# Mutating a nanobody against an acyl carrier protein

The surface covered by this nanobody was a patch of helices and connecting loop, where acidic side chains lay beside aromatic and aliphatic ones. It belonged to the target, an acyl carrier protein from the Burkholderia cepacia complex. All structures and outcomes here were computed, so every statement about binding is a prediction rather than a measurement.

Target sequence: MQPVTDHEPADQTRTALEGQIITALAGILDCDAETLSPIGRFDELGLDSLTSFRFAARLEEQLGTAIDVEWLYDYPTPGDLAAFLCTQC

Starting nanobody: EVQLVESGGGLVEAGGSLRLSCVASGLTSGIAAMAWFRQVPGQEREFVSHIRTIGGGTYYADSVKGRFTISRDNAKNAMYLQMNELKPDDTAVYYCAAADRFGRDYYNPEVYDFWGQGTQVTVSS

Computed backbone of the complex, before any changes:
Amino acid sequence: MQPVTDHEPADQTRTALEGQIITALAGILDCDAETLSPIGRFDELGLDSLTSFRFAARLEEQLGTAIDVEWLYDYPTPGDLAAFLCTQC
Amino acid sequence: EVQLVESGGGLVEAGGSLRLSCVASGLTSGIAAMAWFRQVPGQEREFVSHIRTIGGGTYYADSVKGRFTISRDNAKNAMYLQMNELKPDDTAVYYCAAADRFGRDYYNPEVYDFWGQGTQVTVSS
């Protein structure tokens, strides 16, 4: 499935997804979203097995689409994950 | 700090089966992947299989695909390697390894920070 960007550039869609990922991440880590970076690695922020599943579930709720927790292995930063999610639209 | 202890090695005839176990202890909540490597004296460690501890994805070297099965028991912090249809070429010391970073390169031994002492598997012809 190709992303559709007829009225919105891919960078704007990707940036919106980054923001949603960072918001979910901040909620799970109980920190201020402004302290998080789209190039910061999830493992360096201390996501473990439990918090990774909670993060995926929170993001699934926010986006209304299934989120595979194993994507954290292939897309280990909010920027990487957002770019991938943009291709799934 | 993580400690890994392998068991289950031994002597088996070609065509036979063995099941290896690796029990992890210590600060195990941060482990992102666990793996089996094997080594013949005088050679570098060879990737056999890995499992992602989050989500459970499994991956195998071509030489063992279809014959070996990796699995994990989260409650026991244990990883297993079921080895079927064993061949003399499978003879090696088998090592359990664990990594605490997300990534794609778990076939590479350098990404693993924790290693067991190894267990000998010998397959007679």

Residues are numbered sequentially along each chain, not by an antibody scheme. In the starting model, all three of the binder's CDR loops touched the target's Tyr73. CDR2 also reached the target's Glu70 and Asp74, while CDR3 extended to its Arg41 through Glu44. Each step mutated the best design so far, called the incumbent, and was compared with it.

Step 1. R101N/F102S, in CDR3, weakened predicted binding. The binder's Arg101 had formed a salt bridge with the target's Glu44, despite lying near the like-charged Arg41. Its neighbor Phe102 had rested against the target's Phe42, Asp43, Leu72 and Tyr73. The variant could not be placed reliably. Removing both a charge and a large hydrophobic group was plausibly costly, but their shares could not be separated.

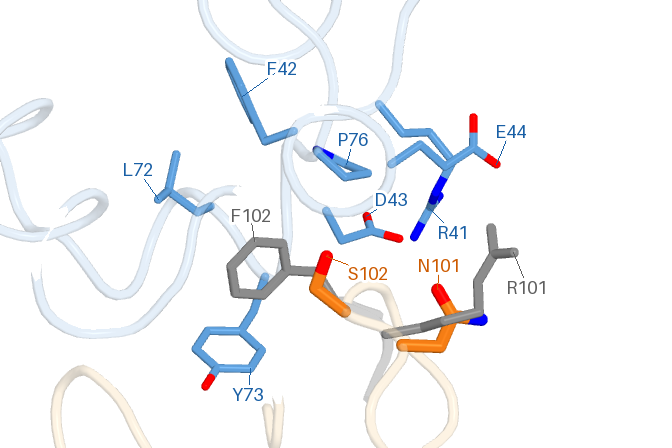
R101N/F102S laid onto the earlier pose near the target's Arg41, Glu44 and Tyr73, with old side chains gray, new ones orange and target residues blue. The close-ups each come from a single predicted structure, whose polar contacts are dashed; a bond that most other predictions lack is treated as absent in the text.

Step 2. T53V/G57S, in CDR2, was strongly favored by the calculation and became the incumbent. The binder's Val53 kept the backbone hydrogen bond that threonine had made to the target's Tyr73. Ser57 retained glycine's backbone bond to the target's Glu70 and added another through its side chain. A hydroxyl is a good partner for a carboxylate, which may explain the gain, although neither mutation was tried alone.

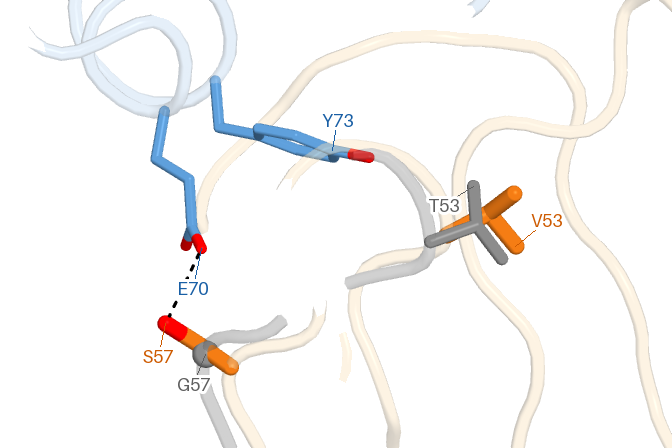
T53V/G57S with the target's Glu70 and Tyr73.

Step 3. R52K, in CDR2, left predicted binding about the same and was not kept. The binder's Arg52 had formed salt bridges to the target's Glu70 and Asp74 while lying against Tyr73. Lysine preserved the Glu70 and Tyr73 contacts but lost Asp74, and the backbone of the binder's Gly56 gained a hydrogen bond to Glu70. Either long, positive side chain apparently suited this acidic spot.

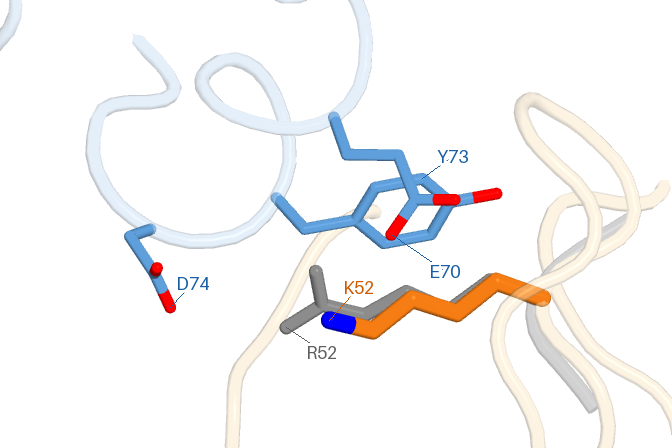
R52K with the target's Glu70, Tyr73 and Asp74.

Step 4. S29T, in CDR1, made no appreciable difference to the prediction, and the incumbent stayed. The binder's Ser29 had only grazed the target's Asp48, and threonine brushed Asp48 and Ser49. Small gains elsewhere, including contact between the binder's Ala32 and the target's Tyr73, brought no net benefit. An extra methyl group at the rim probably had little to press against.

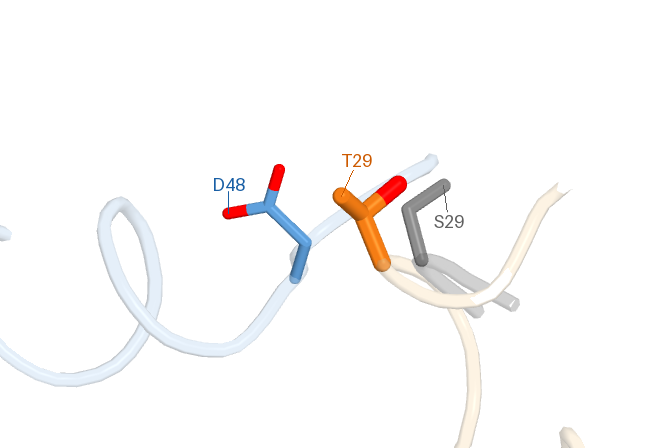
S29T beside the target's Asp48.

Step 5. With S57Q/Y106L, predicted binding was much weaker. The binder's Ser57 had hydrogen-bonded to the target's Glu70, and Tyr106 in CDR3 had leaned on the target's Tyr73. No dependable pose emerged for the variant. Replacing the short hydroxyl side chain, losing the aromatic contact, or both could have been responsible.

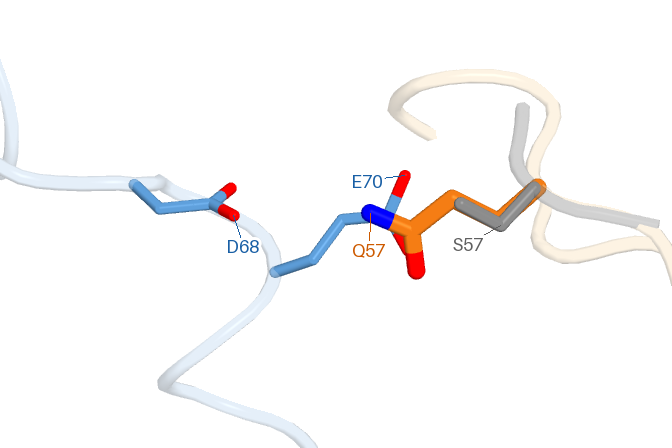
S57Q from S57Q/Y106L, laid onto the earlier pose near the target's Asp68 and Glu70.

Step 6. F102M strengthened predicted binding and was carried forward. The binder shifted on the target, and Met102 kept phenylalanine's contacts with the target's Leu72 and Tyr73 while trading Arg41, Phe42 and Asp43 for Asp48, Ser49 and Ser52. Its backbone bonded to that of the target's Leu47. The backbones of the binder's Ser29 and Gly30 gained hydrogen bonds to the target's Ser49, and the binder's Arg101 moved away from the repulsive Arg41, though Ser57 lost its backbone bond to Glu70. A flexible hydrophobic chain may have fitted this site more easily than a rigid ring.

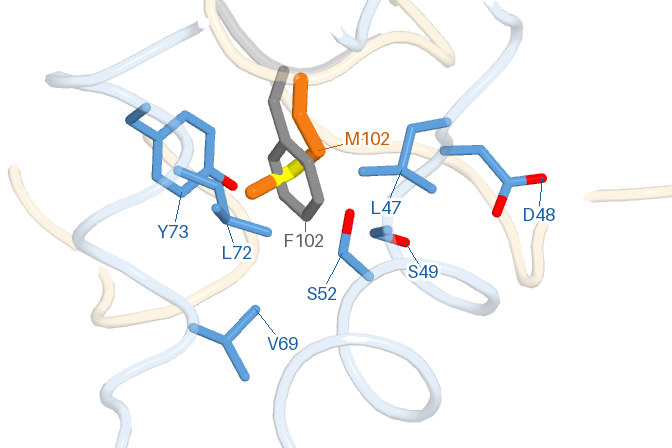
F102M, with the old binder laid onto the new pose, among target residues including Leu47, Ser49, Leu72 and Tyr73.

Step 7. The calculation disfavored Y106W. The binder's Tyr106 had touched the target's Tyr73, whereas tryptophan found no lasting contact. The pose shifted, breaking the CDR1 bonds to the target's Ser49 and returning the binder's Arg101 to the vicinity of the target's Arg41. Aromatic character alone seemed insufficient, perhaps because the larger ring could not sit where tyrosine had.

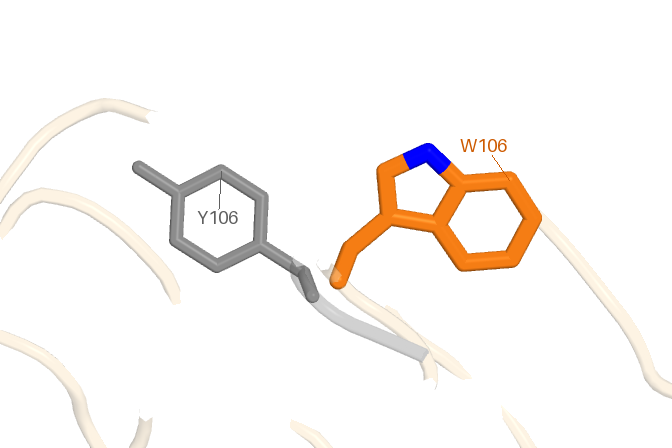
Y106W, with the old binder laid onto the new pose and no target residue near enough to draw.

Step 8. Y106V made predicted binding far weaker. Valine also failed to maintain contact with the target's Tyr73, and another shift broke the CDR1 bonds to the target's Ser49. New contacts from the binder's Ala32, Ile54 and Gly56 did not compensate. Valine was probably too short; taken with tryptophan, it suggested that this position needed tyrosine's particular reach and shape.

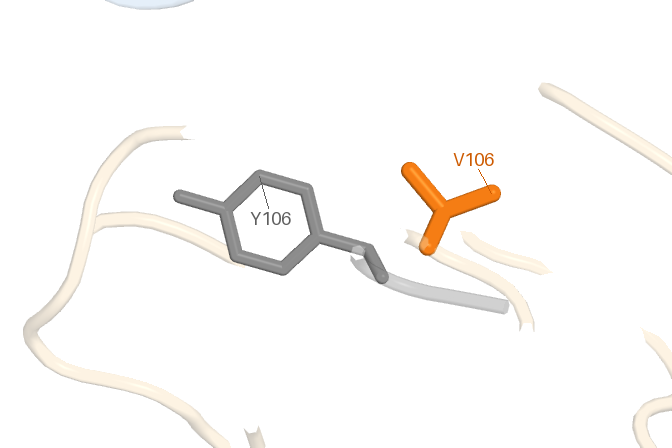
Y106V, with the old binder laid onto the new pose and no target residue in range.

Step 9. I54Y/M102F was strongly disfavored by the calculation. In CDR2, the binder's Ile54 had nestled against the target's Ser49, Phe53, Val69 and Tyr73. Tyrosine gave up the hydrophobic Phe53 and Val69 for the polar Asp48 and Ser52. Phe102 resumed its original contacts, and the shifted binder lost its CDR1 bonds to the target's Ser49. Because the pair also undid an earlier gain, the loss could not be assigned to Tyr54 alone.

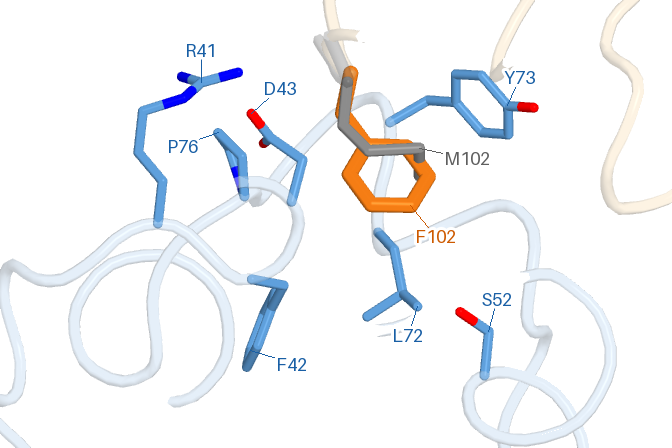
M102F from I54Y/M102F, with the old binder laid onto the new pose, near the target's Phe42, Asp43, Leu72 and Tyr73.

Step 10. Predicted binding was essentially unchanged by S57R, which was not adopted. The binder's Ser57 had donated a hydrogen bond to the target's Glu70, while arginine merely skimmed that residue and formed no salt bridge. General attraction to the acidic surface may have offset the lost bond, or the bond may have mattered little in this pose.

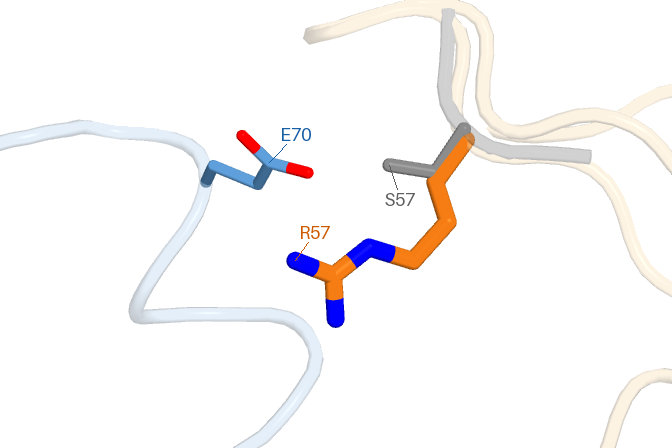
S57R beside the target's Glu70.

Step 11. R52S sharply weakened predicted binding. The binder's Arg52 had paired with the target's Glu70 and Asp74 and lain along Tyr73, and without it the model found no convincing placement. Unlike lysine, serine offered neither charge nor length, so it presumably could not replace those interactions.

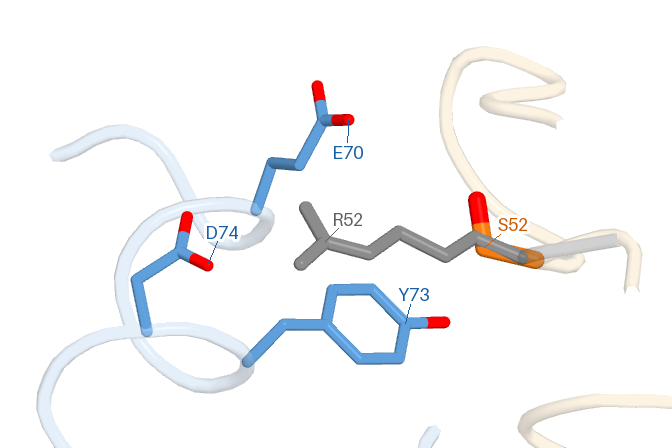
R52S laid onto the earlier pose near the target's Glu70, Tyr73 and Asp74.

Step 12. A32Y, in CDR1, was favored by the calculation and gave a new incumbent. The binder's Ala32 had offered a backbone hydrogen bond to the target's Tyr73. Tyrosine kept it, set its ring against the target's Asp43 and Tyr73, and hydrogen-bonded to the backbone of Leu47. The pose shifted: the CDR1 bonds to the target's Ser49 disappeared, the binder's Ser57 regained its backbone bond to Glu70, and Met102 settled by the target's Phe42 and Asp43. Filling space with a ring tipped by a hydroxyl apparently outweighed the losses.

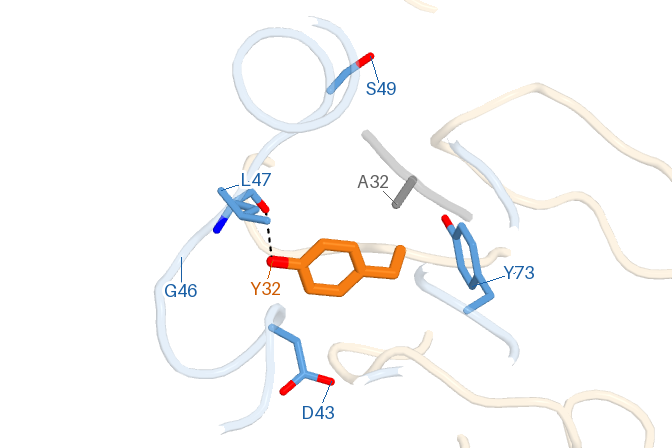
A32Y with the target's Asp43, Gly46, Leu47, Ser49 and Tyr73.

Step 13. S57R/M102L gave much weaker predicted binding. The binder's Arg57 kept only the backbone bond to the target's Glu70. Leu102 still touched the target's Asp43, Leu72 and Tyr73, but lost methionine's contact with Phe42 and its backbone bond to Asp43. The earlier neutrality of S57R cast suspicion on the shorter, branched leucine, but that result came from a different pose and did not settle the matter.

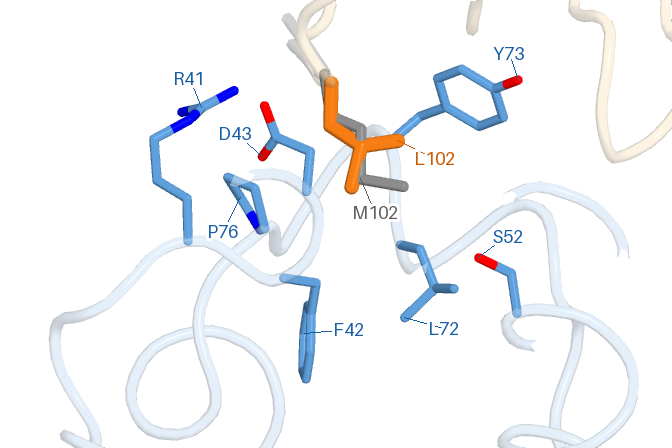
M102L from S57R/M102L, near the target's Arg41, Phe42, Asp43, Leu72 and Tyr73.

Step 14. The calculation heavily disfavored Y32I. Isoleucine kept the contacts with the target's Tyr73 but reached neither Asp43 nor the Leu47 backbone. The binder's Met102 also lost touch with the target's Phe42, and its Arg104 lay less closely against Asp74. As with alanine, the shortfall suggested that tyrosine's length and hydroxyl mattered beyond simple hydrophobicity.

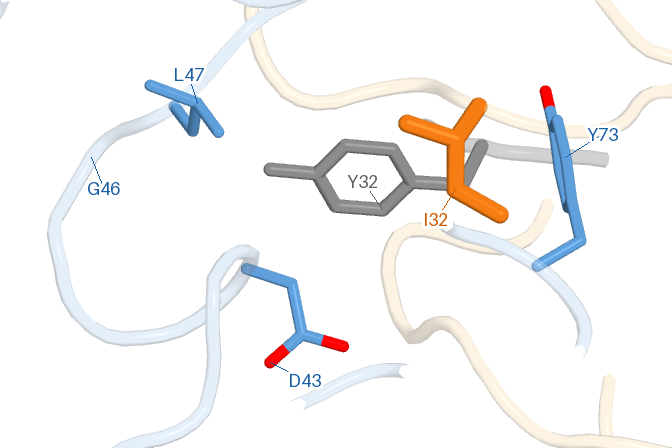
Y32I with the target's Asp43, Gly46, Leu47 and Tyr73.

Step 15. With R52W, predicted binding fell steeply, and no trustworthy pose remained. Tryptophan supplied bulk but could not reproduce the salt bridges from the binder's Arg52 to the target's Glu70 and Asp74. Since lysine was tolerated and both uncharged replacements were not, positive charge on a long chain was the likeliest requirement.

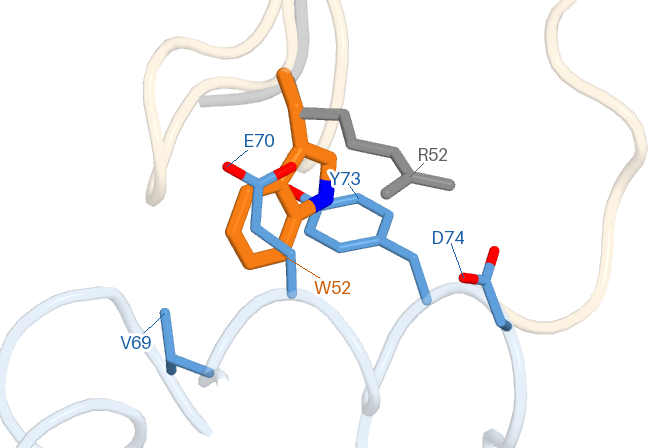
R52W laid onto the earlier pose near the target's Val69, Glu70, Tyr73 and Asp74.

Step 16. G103N, in CDR3, was neutral in the calculation and was set aside. The binder's Gly103 had made a hydrogen bond to the target's Tyr73, main chain to main chain, while asparagine touched that residue only lightly. The contacts did not explain why losing the bond cost so little.

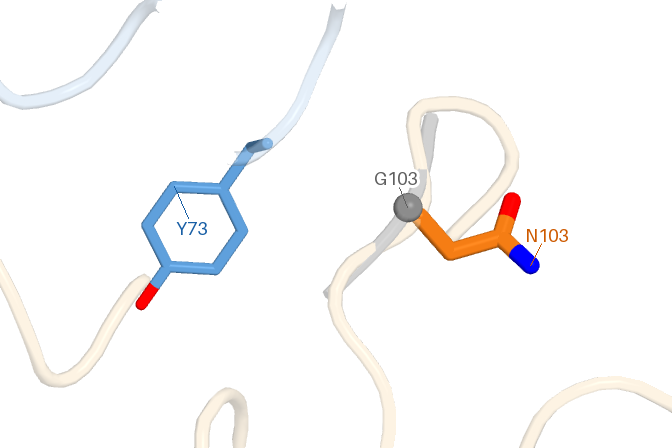
G103N beside the target's Tyr73.

Step 17. R104H, also in CDR3, left predicted binding level, so the incumbent remained. The binder's Arg104 had rested on the target's Asp74 and hydrogen-bonded to its backbone, though the starting model's salt bridge was by now absent. Histidine made only glancing contact with the target's Tyr73 and Asp74, suggesting that arginine's interactions here were dispensable.

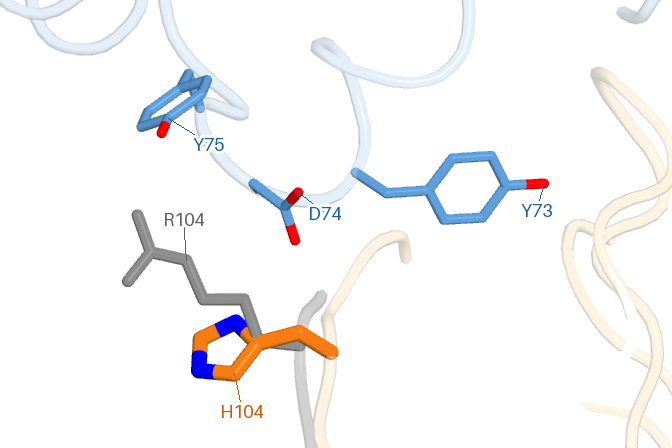
R104H with the target's Tyr73, Asp74 and Tyr75.

Step 18. R104W was strongly disfavored by the calculation, and the variant had no reliable placement. Loss of the binder's contacts with the target's Asp74 seemed an inadequate explanation, since histidine had largely surrendered them without penalty. The bulky indole may instead have crowded the interface or disturbed CDR3.

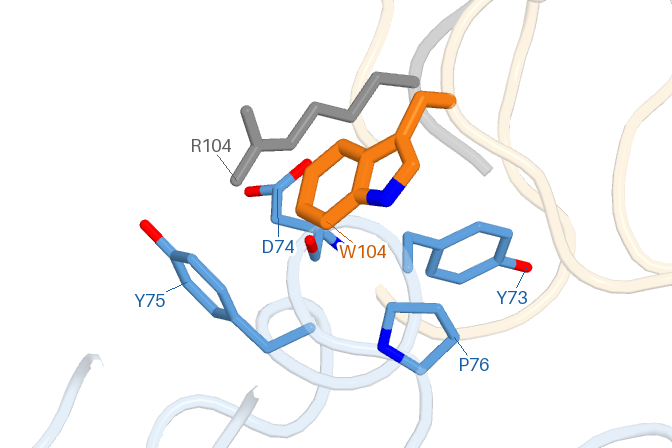
R104W laid onto the earlier pose near the target's Tyr73, Asp74, Tyr75 and Pro76.

The best design overall was the incumbent from step 12, carrying A32Y/T53V/G57S/F102M. Its predicted binding was much stronger than that of the starting nanobody, although confidence in its modelled interface was only moderate.

Final nanobody: EVQLVESGGGLVEAGGSLRLSCVASGLTSGIYAMAWFRQVPGQEREFVSHIRVIGGSTYYADSVKGRFTISRDNAKNAMYLQMNELKPDDTAVYYCAAADRMGRDYYNPEVYDFWGQGTQVTVSS

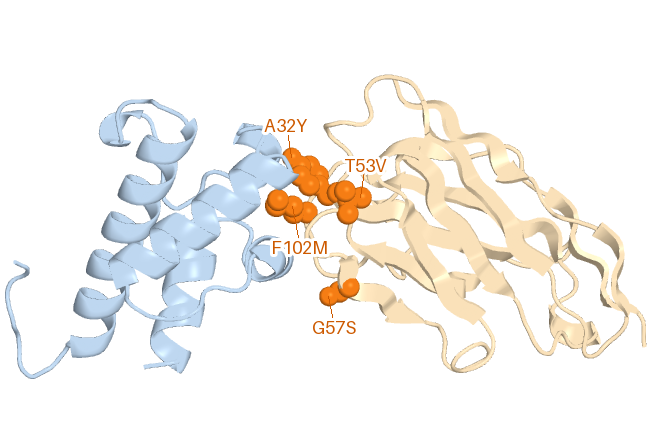
The final complex, with the target pale blue, the binder pale orange and the side chains that differ from the start as orange spheres.

The predictions favored a binder that surrounded the target's Tyr73, using side chains at positions 32, 52, 54, 102 and 106 and backbone hydrogen bonds from all three loops. They preferred tyrosine at binder position 32 to reach the target's Asp43 and Leu47, flexible methionine at 102 beside the target's Phe42 and Leu72, and tyrosine at 106. Facing the target's acidic Glu70 and Asp74, they called for arginine or lysine at 52. Val53 and Ser57 were favored as a pair. Ile54, against the target's Val69, and Arg101, paired with its Glu44, were retained but never tested alone.

Binder positions 29, 57, 103 and 104 each tolerated a polar substitution without gaining from it. The changes to avoid, by these predictions, were removing the charge at 52, using a shorter aliphatic side chain at 32 or 106, and introducing tryptophan at 52, 104 or 106.